Researcher: A lysine on a helix, beside a hydrophobic patch, marks this site on the Orn/Lys/Arg decarboxylase major region from Methylocaldum marinum. The binder is an antibody Fv, numbered sequentially along each chain.

Target: MEDRKRTTEARILSHFPEVRTKVLASPEFAAWLSSLTALDVDGETLYLRGGDMLRDKDQVIFEWARQHGLLTDAAISRAMKAEDE

Starting Fv: VH: QVQLVQSGAEVKKPGSSVKVSCKASGGTILFYVISWVRQAPGQGLEWMGGIIDILETANYAQKFQGRVTITADESTSTAYMELSSLRSEDTAVYYCARSNLRVLGGPQVHPSALAIWGQGTTVTVSS VL: QSALTQPASVSASPGQSITISCTGTSSDIGRYNTVSWYQQHPGKAPKLLIFDVSKRPSGVSHRFSGSKSGNTASLTISGLQAEDEADYYCSSNDSSGGLVFGTGTKVTVL

The predicted pose of the binder on its target:
């Protein structure tokens, strides 16, 4: 099996471990996840409401954190610059 | 259509451990609860615990706390259940099942009804 | 955490209706409106019949219906058919953050 490379979101989030902790502990995040799904008894109905871009764990955490002010554009820009070193 | 495919039957000695896999094909585990339910011969269903992959959270029934570990590998859409310190009364069929997650008025996240089930894995514990 | 209590067995003739009870506590059935029912034929995995007390998944016959009052839920099977001969389990969320199952009921079609 090939190793998977880290996504851009995973690399950015690695600079902000407290953000990941805040998101995963948030009752609002859990409620939002619950609202994305419905009982899928046929296995064929997709109930995701966040669109195709919400496909992996780090993307979901990153997007929620950005939308809720836990990651600013300035912080993201600094992390991306540090990754380019 | 989503299918949950479990690893094959196991024969184990008392005191050892078993690890059962549950692979989702045609779907994802990311946004769902993967529960483990066992059934001893001639007995009823017993919920052991579950994992919510995206929340990195596992919850265990009190009876199994300390002996069961439930994990997930997002890259392969596979959940695992490991039961340690096996005894003869752990002889059972072990099922995985997928459900939505629910918030039921408190901060804790719950599994909803178990809509999709694996085929079951027979674990026999004998001397 | 104790299992939900169900009768050990119920039997009836084809075409009749039966009701299976499922009794819990104020910490499970009495607290949450999340009762589910499962049908299990010998050697098979359980199949979801009813969720959220009274809702049927797509493809489940209208002959199956569910209800709840206080700490007791009920599954009714109307127009009993030979293929309904199986084991039936109720389940509810509980205060520990998981699920609790009933003791199971064997339905025999006479």
């Amino acid at each position: 099996m090939e190793d998977r490379k880290r996504t851009t979101e995973a690399r950015i989030l690695s600079h902000f471990p407290e953000v990941r902790t805040k998101v995963l502990a948030s009752p609002e995040f859990a409620a939002w996840l619950s609202s994305l799904t419905a009982l899928d008894v046929d296995g064929e109905t997709l109930y995701l409401r966040g669109g195709d871009m919400l496909r992996d764990k780090d993307q979901v955490i990153f997007e929620w954190a950005r939308q809720h002010g836990l990651l600013t554009d300035a912080a993201i820009s600094r992390a991306m610059k540090a990754e380019d070193e | 259509q989503v299918q949950l495919v479990q690893s094959g039957a196991e024969v184990k000695k008392p005191g050892s451990s078993v690890k059962v896999s549950c692979k989702a094909s045609g779907g994802t585990i990311l946004f769902y609860v993967i529960s483990w339910v066992r059934q001893a011969p001639g007995q009823g269903l017993e919920w052991m615990g579950g994992i919510i992959d995206i929340l990195e959270t596992a919850n265990y029934a009190q009876k199994f706390q300390g002996r069961v570990t439930i994990t997930a590998d997002e890259s392969t859409s596979t959940a695992y259940m490991e039961l340690s310190s096996l005894r003869s009364e752990d002889t059972a069929v072990y099922y995985c099942a997928r459900s939505n997650l629910r918030v039921l008025g408190g901060p804790q996240v719950h599994p909803s009804a178990l809509a999709i089930w694996g085929q079951g894995t027979t674990v026999t514990v004998s001397s | 955490q104790s299992a939900l209590t169900q009768p050990a067995s119920v039997s009836a003739s084809p075409g009749q209706s039966i009701t299976i009870s499922c009794t819990g506590t104020s910490s499970d059935i009495g607290r949450y409106n999340t009762v589910s029912w499962y049908q299990q034929h010998p050697g098979k995995a359980p199949k979801l019949l009813i969720f959220d007390v009274s809702k049927r998944p797509s493809g489940v016959s209208h002959r199956f219906s569910g209800s709840k009052s206080g700490n007791t839920a009920s599954l009714t099977i109307s127009g009993l058919q030979a293929e309904d001969e199986a084991d039936y389990y109720c389940s509810s969320n509980d205060s520990s953050g998981g699920l609790v199952f009933g003791t199971g009921t064997k339905v025999t079609v006479l």

Modeller: That lysine is target Lys57, which initially forms salt bridges with heavy-chain Asp53 and Glu56. The patch includes target Phe29, Leu33 and Val60. All structures and binding outcomes here come from prediction rather than measurement. Each design is compared with the parent sequence, the best so far.

Researcher: What does heavy-chain Phe31Met/Leu101His do?

Modeller: It gives a poorer predicted binder. In the parent, Phe31 in CDR-H1 rests against target Leu33, Leu48 and Val60, while Leu101 in CDR-H3 meets target Leu33 and Ser34. The variant has no reliable placement, and neither replacement can be blamed alone.

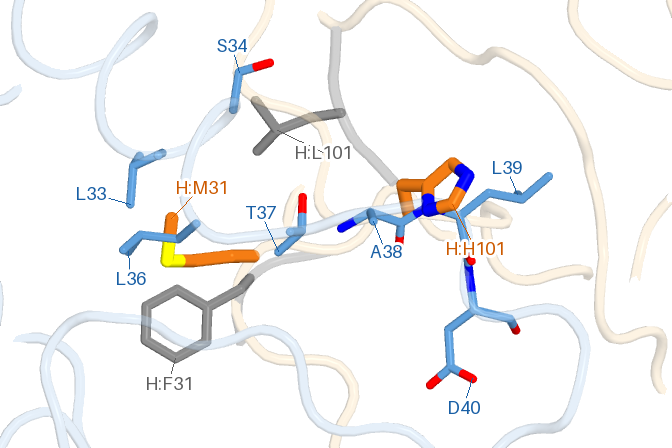
Heavy-chain Phe31Met/Leu101His is overlaid on the parent pose, with old side chains gray, new ones orange and target residues, including Leu33 and Ser34, blue. Each close-up shows one of several predicted models, with close polar atoms joined by dashes; the text counts only contacts that most of the models share.

Researcher: And heavy-chain Ile52Phe, in CDR-H2?

Modeller: The calculation favors it, so it becomes the parent sequence. Neither side chain touches the target steadily, suggesting an indirect effect on loop shape. Heavy-chain Asn100 moves its hydrogen bond from the backbone of target Ala38 to Thr37, and heavy-chain Val103 gains a backbone hydrogen bond to target Ser34.

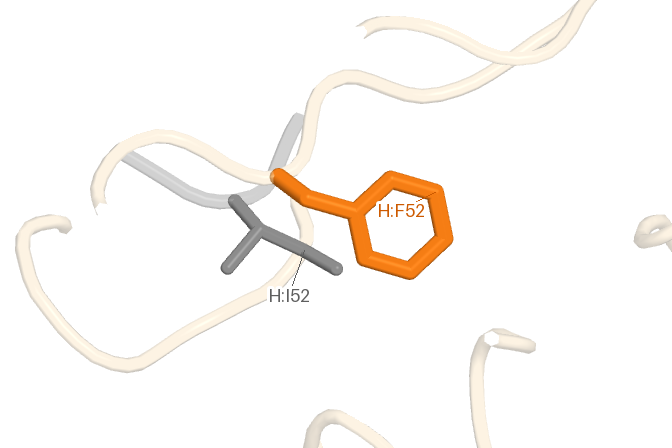
Heavy-chain Ile52Phe is shown with no target residue close enough to draw.

Researcher: How does heavy-chain Asp53Ala fare?

Modeller: It is computed to be unfavorable. Asp53 holds target Lys57 through a salt bridge and a backbone hydrogen bond, whereas alanine only grazes it. Losing that charge pairing is the likely cost.

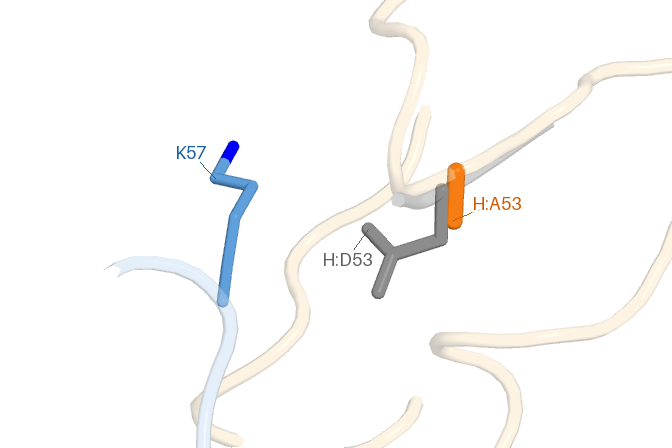
Heavy-chain Asp53Ala appears beside target Lys57.

Researcher: What about heavy-chain Glu56Pro/Leu101Asn?

Modeller: This is a much poorer predicted binder, with no dependable pose. Proline removes the charge that pairs with target Arg20 and Lys57 and constrains the backbone, while asparagine puts a polar group where leucine lay against target Ser34. Either could be responsible.

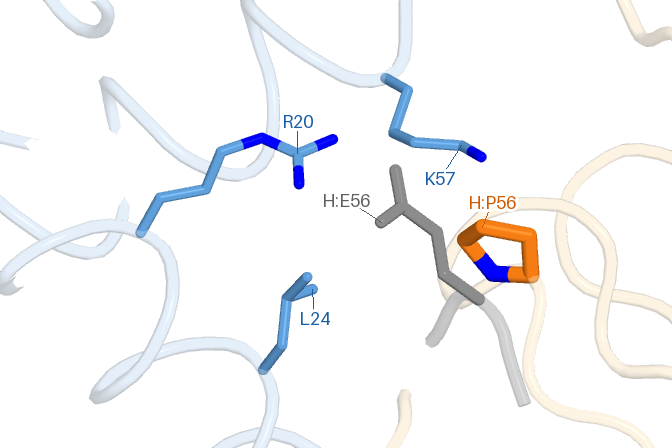
Heavy-chain Glu56Pro is overlaid on the parent pose near target Arg20, Leu24 and Lys57.

Researcher: And heavy-chain Asp53Leu/Arg102Pro?

Modeller: The calculation strongly disfavors it and cannot place it reliably. Leucine cannot pair with the charge of target Lys57. Arg102 only brushes target Ser34, but proline might distort CDR-H3.

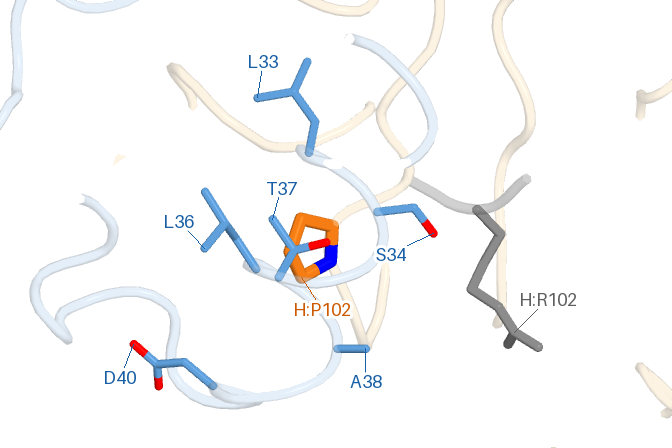
Heavy-chain Arg102Pro is overlaid on the parent pose near target Leu33, Ser34 and Thr37.

Researcher: What comes of heavy-chain Leu55Val/Arg102Lys?

Modeller: That design is a poorer predicted binder. The shorter valine in CDR-H2 still reaches target Phe29 but loses Leu33, while lysine, like arginine, scarcely meets target Ser34. Reduced hydrophobic coverage may explain it, though this pair alone cannot show that.

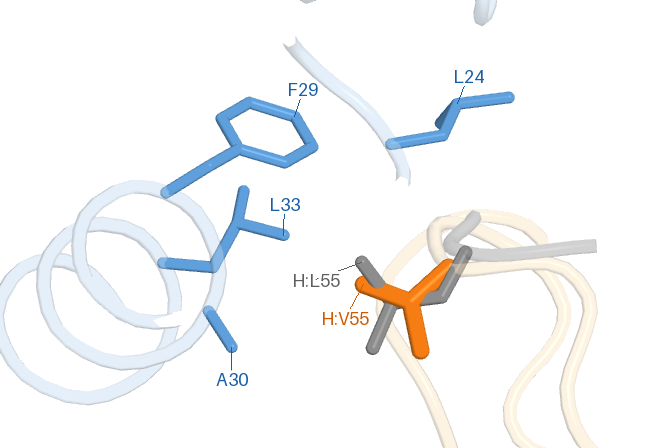
Heavy-chain Leu55Val is shown with target Leu24, Phe29, Ala30 and Leu33.

Researcher: And heavy-chain Leu101Arg?

Modeller: It is computed to be highly unfavorable, and no trustworthy pose emerges. Leucine lies against target Ser34 and hydrogen-bonds to it through the backbone. A long, charged side chain probably fits badly so near the hydrophobic patch.

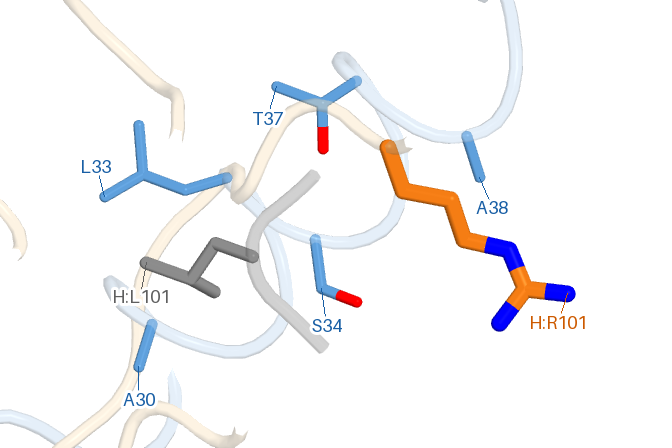
Heavy-chain Leu101Arg is overlaid on the parent pose near target Ala30, Leu33 and Ser34.

Researcher: How about heavy-chain Phe31Met/Leu101Phe?

Modeller: The pair is disfavored by the calculation. Met31 keeps target Leu33 but loses Val60. Phe101 touches target Leu33 and Ser34, yet both it and heavy-chain Val103 lose their backbone hydrogen bonds to that serine. Either replacement may contribute.

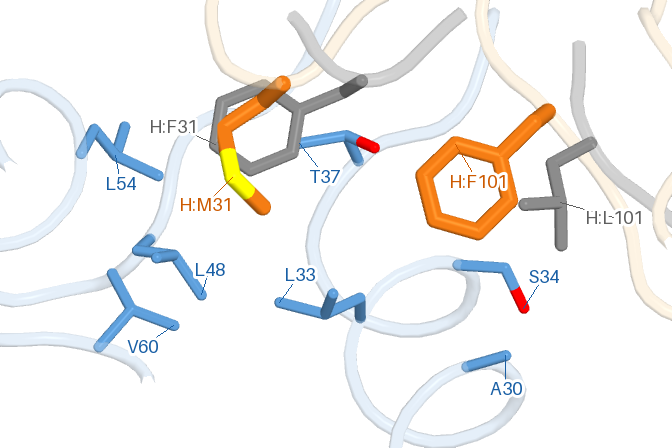
Heavy-chain Phe31Met/Leu101Phe appears with target Leu33, Ser34, Leu48 and Val60.

Researcher: What does heavy-chain Asp53Arg/Leu101Phe give?

Modeller: A far poorer predicted binder, without a credible pose. Arginine would put a positive charge by target Lys57, so repulsion is plausible, though the phenylalanine's share is unresolved.

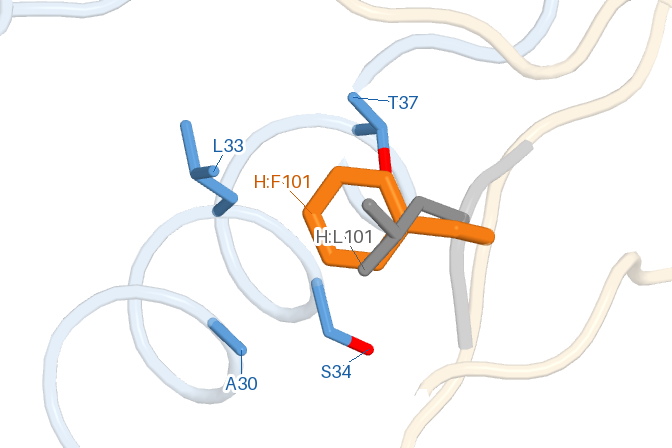
Heavy-chain Leu101Phe is overlaid on the parent pose near target Leu33, Ser34 and Thr37.

Researcher: And heavy-chain Arg102Lys alone?

Modeller: Predicted binding is about the same, so the parent sequence stays. Contact with target Ser34 remains marginal, although heavy-chain Arg98 gains a salt bridge to target Asp40. This points to heavy-chain Leu55Val as the liability in the earlier pair.

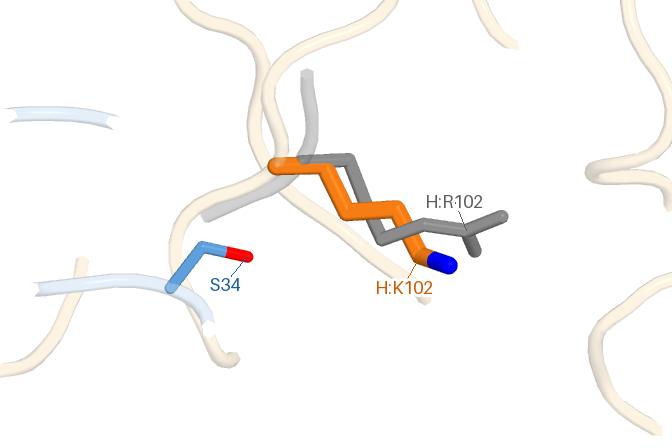
Heavy-chain Arg102Lys is drawn beside target Ser34.

Researcher: What about heavy-chain Gly27Arg/Tyr32Trp, in CDR-H1?

Modeller: It is computed to be neutral and is not kept. Arg27 only skims target Glu44 and Thr45. Tryptophan trades tyrosine's hydrogen bond to the backbone of target Gly43 for contact with target Thr37, Asp40 and Leu46, perhaps an even exchange.

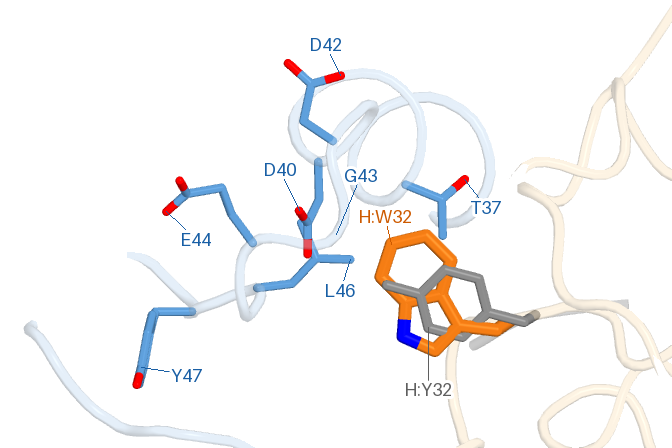
Heavy-chain Tyr32Trp is shown among target Thr37, Asp40, Gly43 and Leu46.

Researcher: And heavy-chain Ile54Met, in CDR-H2?

Modeller: This is a better predicted binder and the new parent sequence. Methionine retains target Phe29, Leu33, Lys57 and Val60 and adds Ile61, probably because its unbranched chain reaches farther. The pose shifts, bringing heavy-chain Phe52 onto target Leu33, while the hydrogen bonds from heavy-chain Asn100 and Val103 disappear.

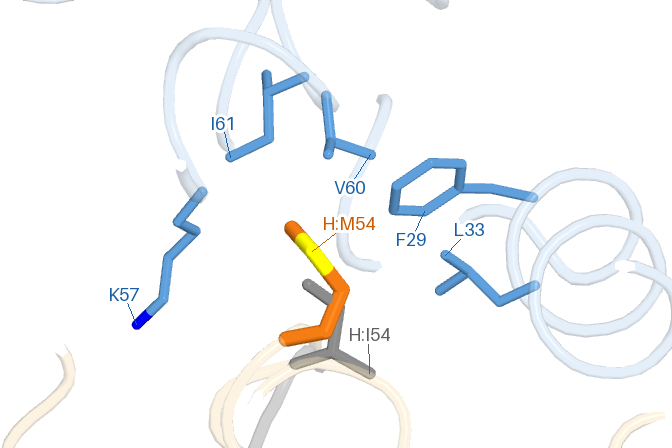
Heavy-chain Ile54Met appears with target Phe29, Leu33, Lys57, Val60 and Ile61.

Researcher: How does heavy-chain Arg98Tyr fare?

Modeller: The calculation is indifferent, and arginine stays. Neither residue at this CDR-H3 position holds a steady target contact here, which may explain why.

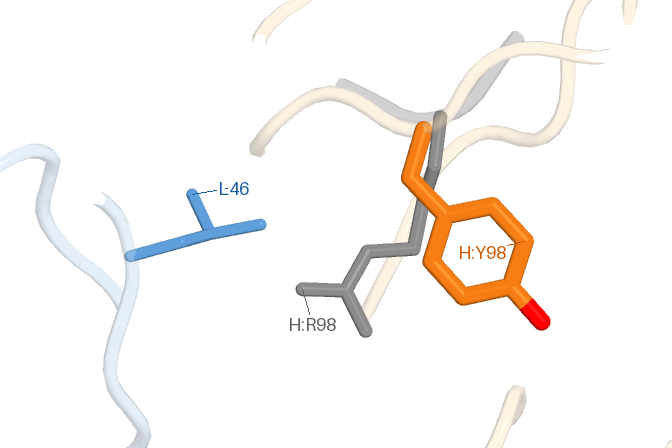
Heavy-chain Arg98Tyr is drawn with target Leu46.

Researcher: What about heavy-chain Tyr32Phe/Asn100Gln?

Modeller: It is computed to be favorable, and both replacements are carried forward. Both positions keep contact with target Thr37, and Phe32 adds target Glu44. The longer Gln100 hydrogen-bonds to the backbone of target Thr37, touches Ala38, and bonds through its own backbone to Glu44. Heavy-chain Arg98 also gains a salt bridge to that glutamate. Closer engagement of the target's strands likely helps, but the credit belongs to the pair.

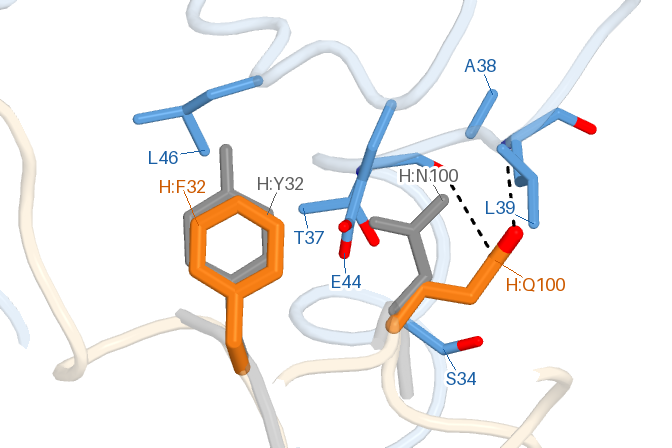
Heavy-chain Tyr32Phe/Asn100Gln is shown with target Thr37, Ala38 and Glu44.

Researcher: And heavy-chain Met54Leu?

Modeller: It is strongly disfavored by the calculation. Leucine keeps target Phe29, Leu33 and Val60 but loses Lys57 and Ile61. Since isoleucine also trails methionine, reach and flexibility seem to matter beyond hydrophobicity.

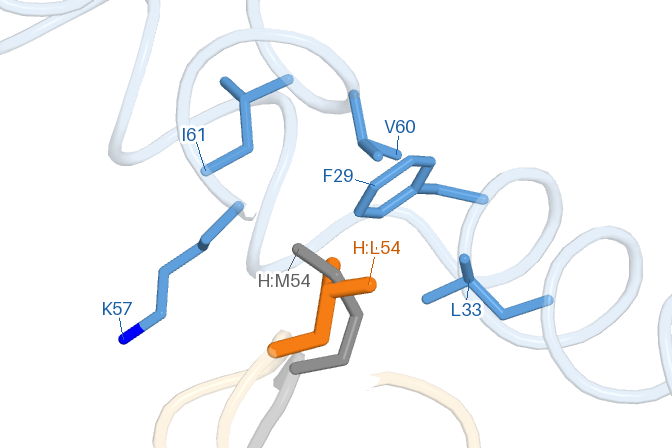
Heavy-chain Met54Leu appears with target Phe29, Leu33, Lys57, Val60 and Ile61.

Researcher: What does light-chain Pro57Ile, in CDR-L2, do?

Modeller: Predicted binding hardly changes, so proline stays. Isoleucine rests on target Leu39, whereas proline only grazes Asp40 and Val41. Heavy-chain contacts lost at target Glu44 and Leu46 may offset that gain.

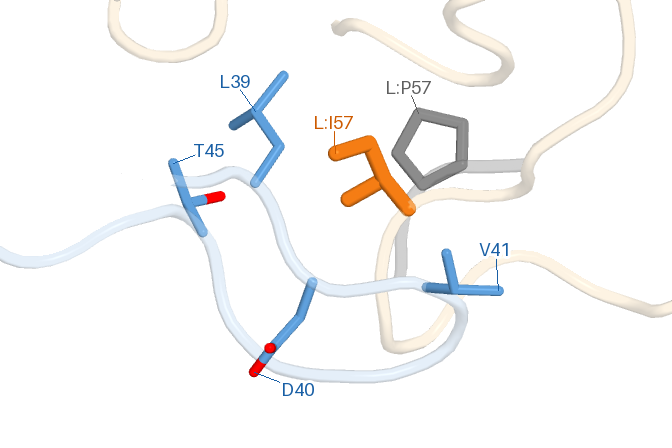
Light-chain Pro57Ile is drawn near target Leu39, Asp40, Val41 and Thr45.

Researcher: Which design is best overall?

Modeller: Heavy-chain Tyr32Phe/Ile52Phe/Ile54Met/Asn100Gln, with the light chain unchanged. It is a far better predicted binder than the start, though confidence in its interface is moderate.

Sequence: VH: QVQLVQSGAEVKKPGSSVKVSCKASGGTILFFVISWVRQAPGQGLEWMGGIFDMLETANYAQKFQGRVTITADESTSTAYMELSSLRSEDTAVYYCARSQLRVLGGPQVHPSALAIWGQGTTVTVSS VL: QSALTQPASVSASPGQSITISCTGTSSDIGRYNTVSWYQQHPGKAPKLLIFDVSKRPSGVSHRFSGSKSGNTASLTISGLQAEDEADYYCSSNDSSGGLVFGTGTKVTVL

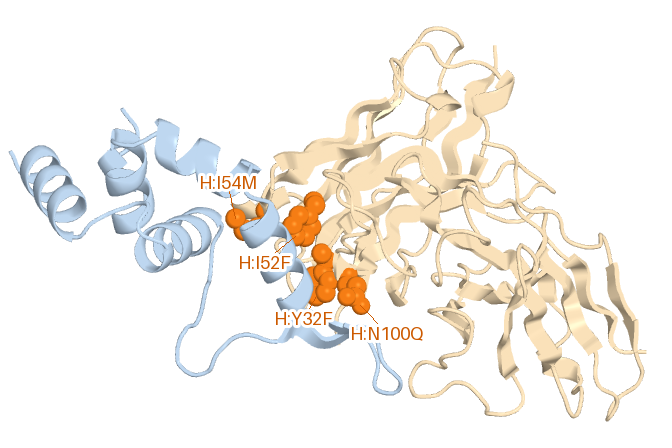
The whole complex shows the target in pale blue and the binder in pale orange, with side chains that differ from the start as orange spheres.

Researcher: What does this target want from a binder?

Modeller: The predictions favor acidic heavy-chain Asp53 and Glu56 around target Lys57, with the glutamate also reaching target Arg20. Over the hydrophobic patch they favor flexible heavy-chain Met54 alongside Phe31, Phe52 and Leu55. Heavy-chain Leu101 suits the spot by target Ser34, and aromatic Phe32 together with hydrogen-bonding Gln100, also heavy-chain, suits target Thr37 and Glu44.

On the heavy chain, they disfavor losing the acid at 53, branched residues at 54, arginine at 101 and probably a shorter side chain at 55. Prolines at 56 and 102 are suspect too, though each appears only alongside another replacement.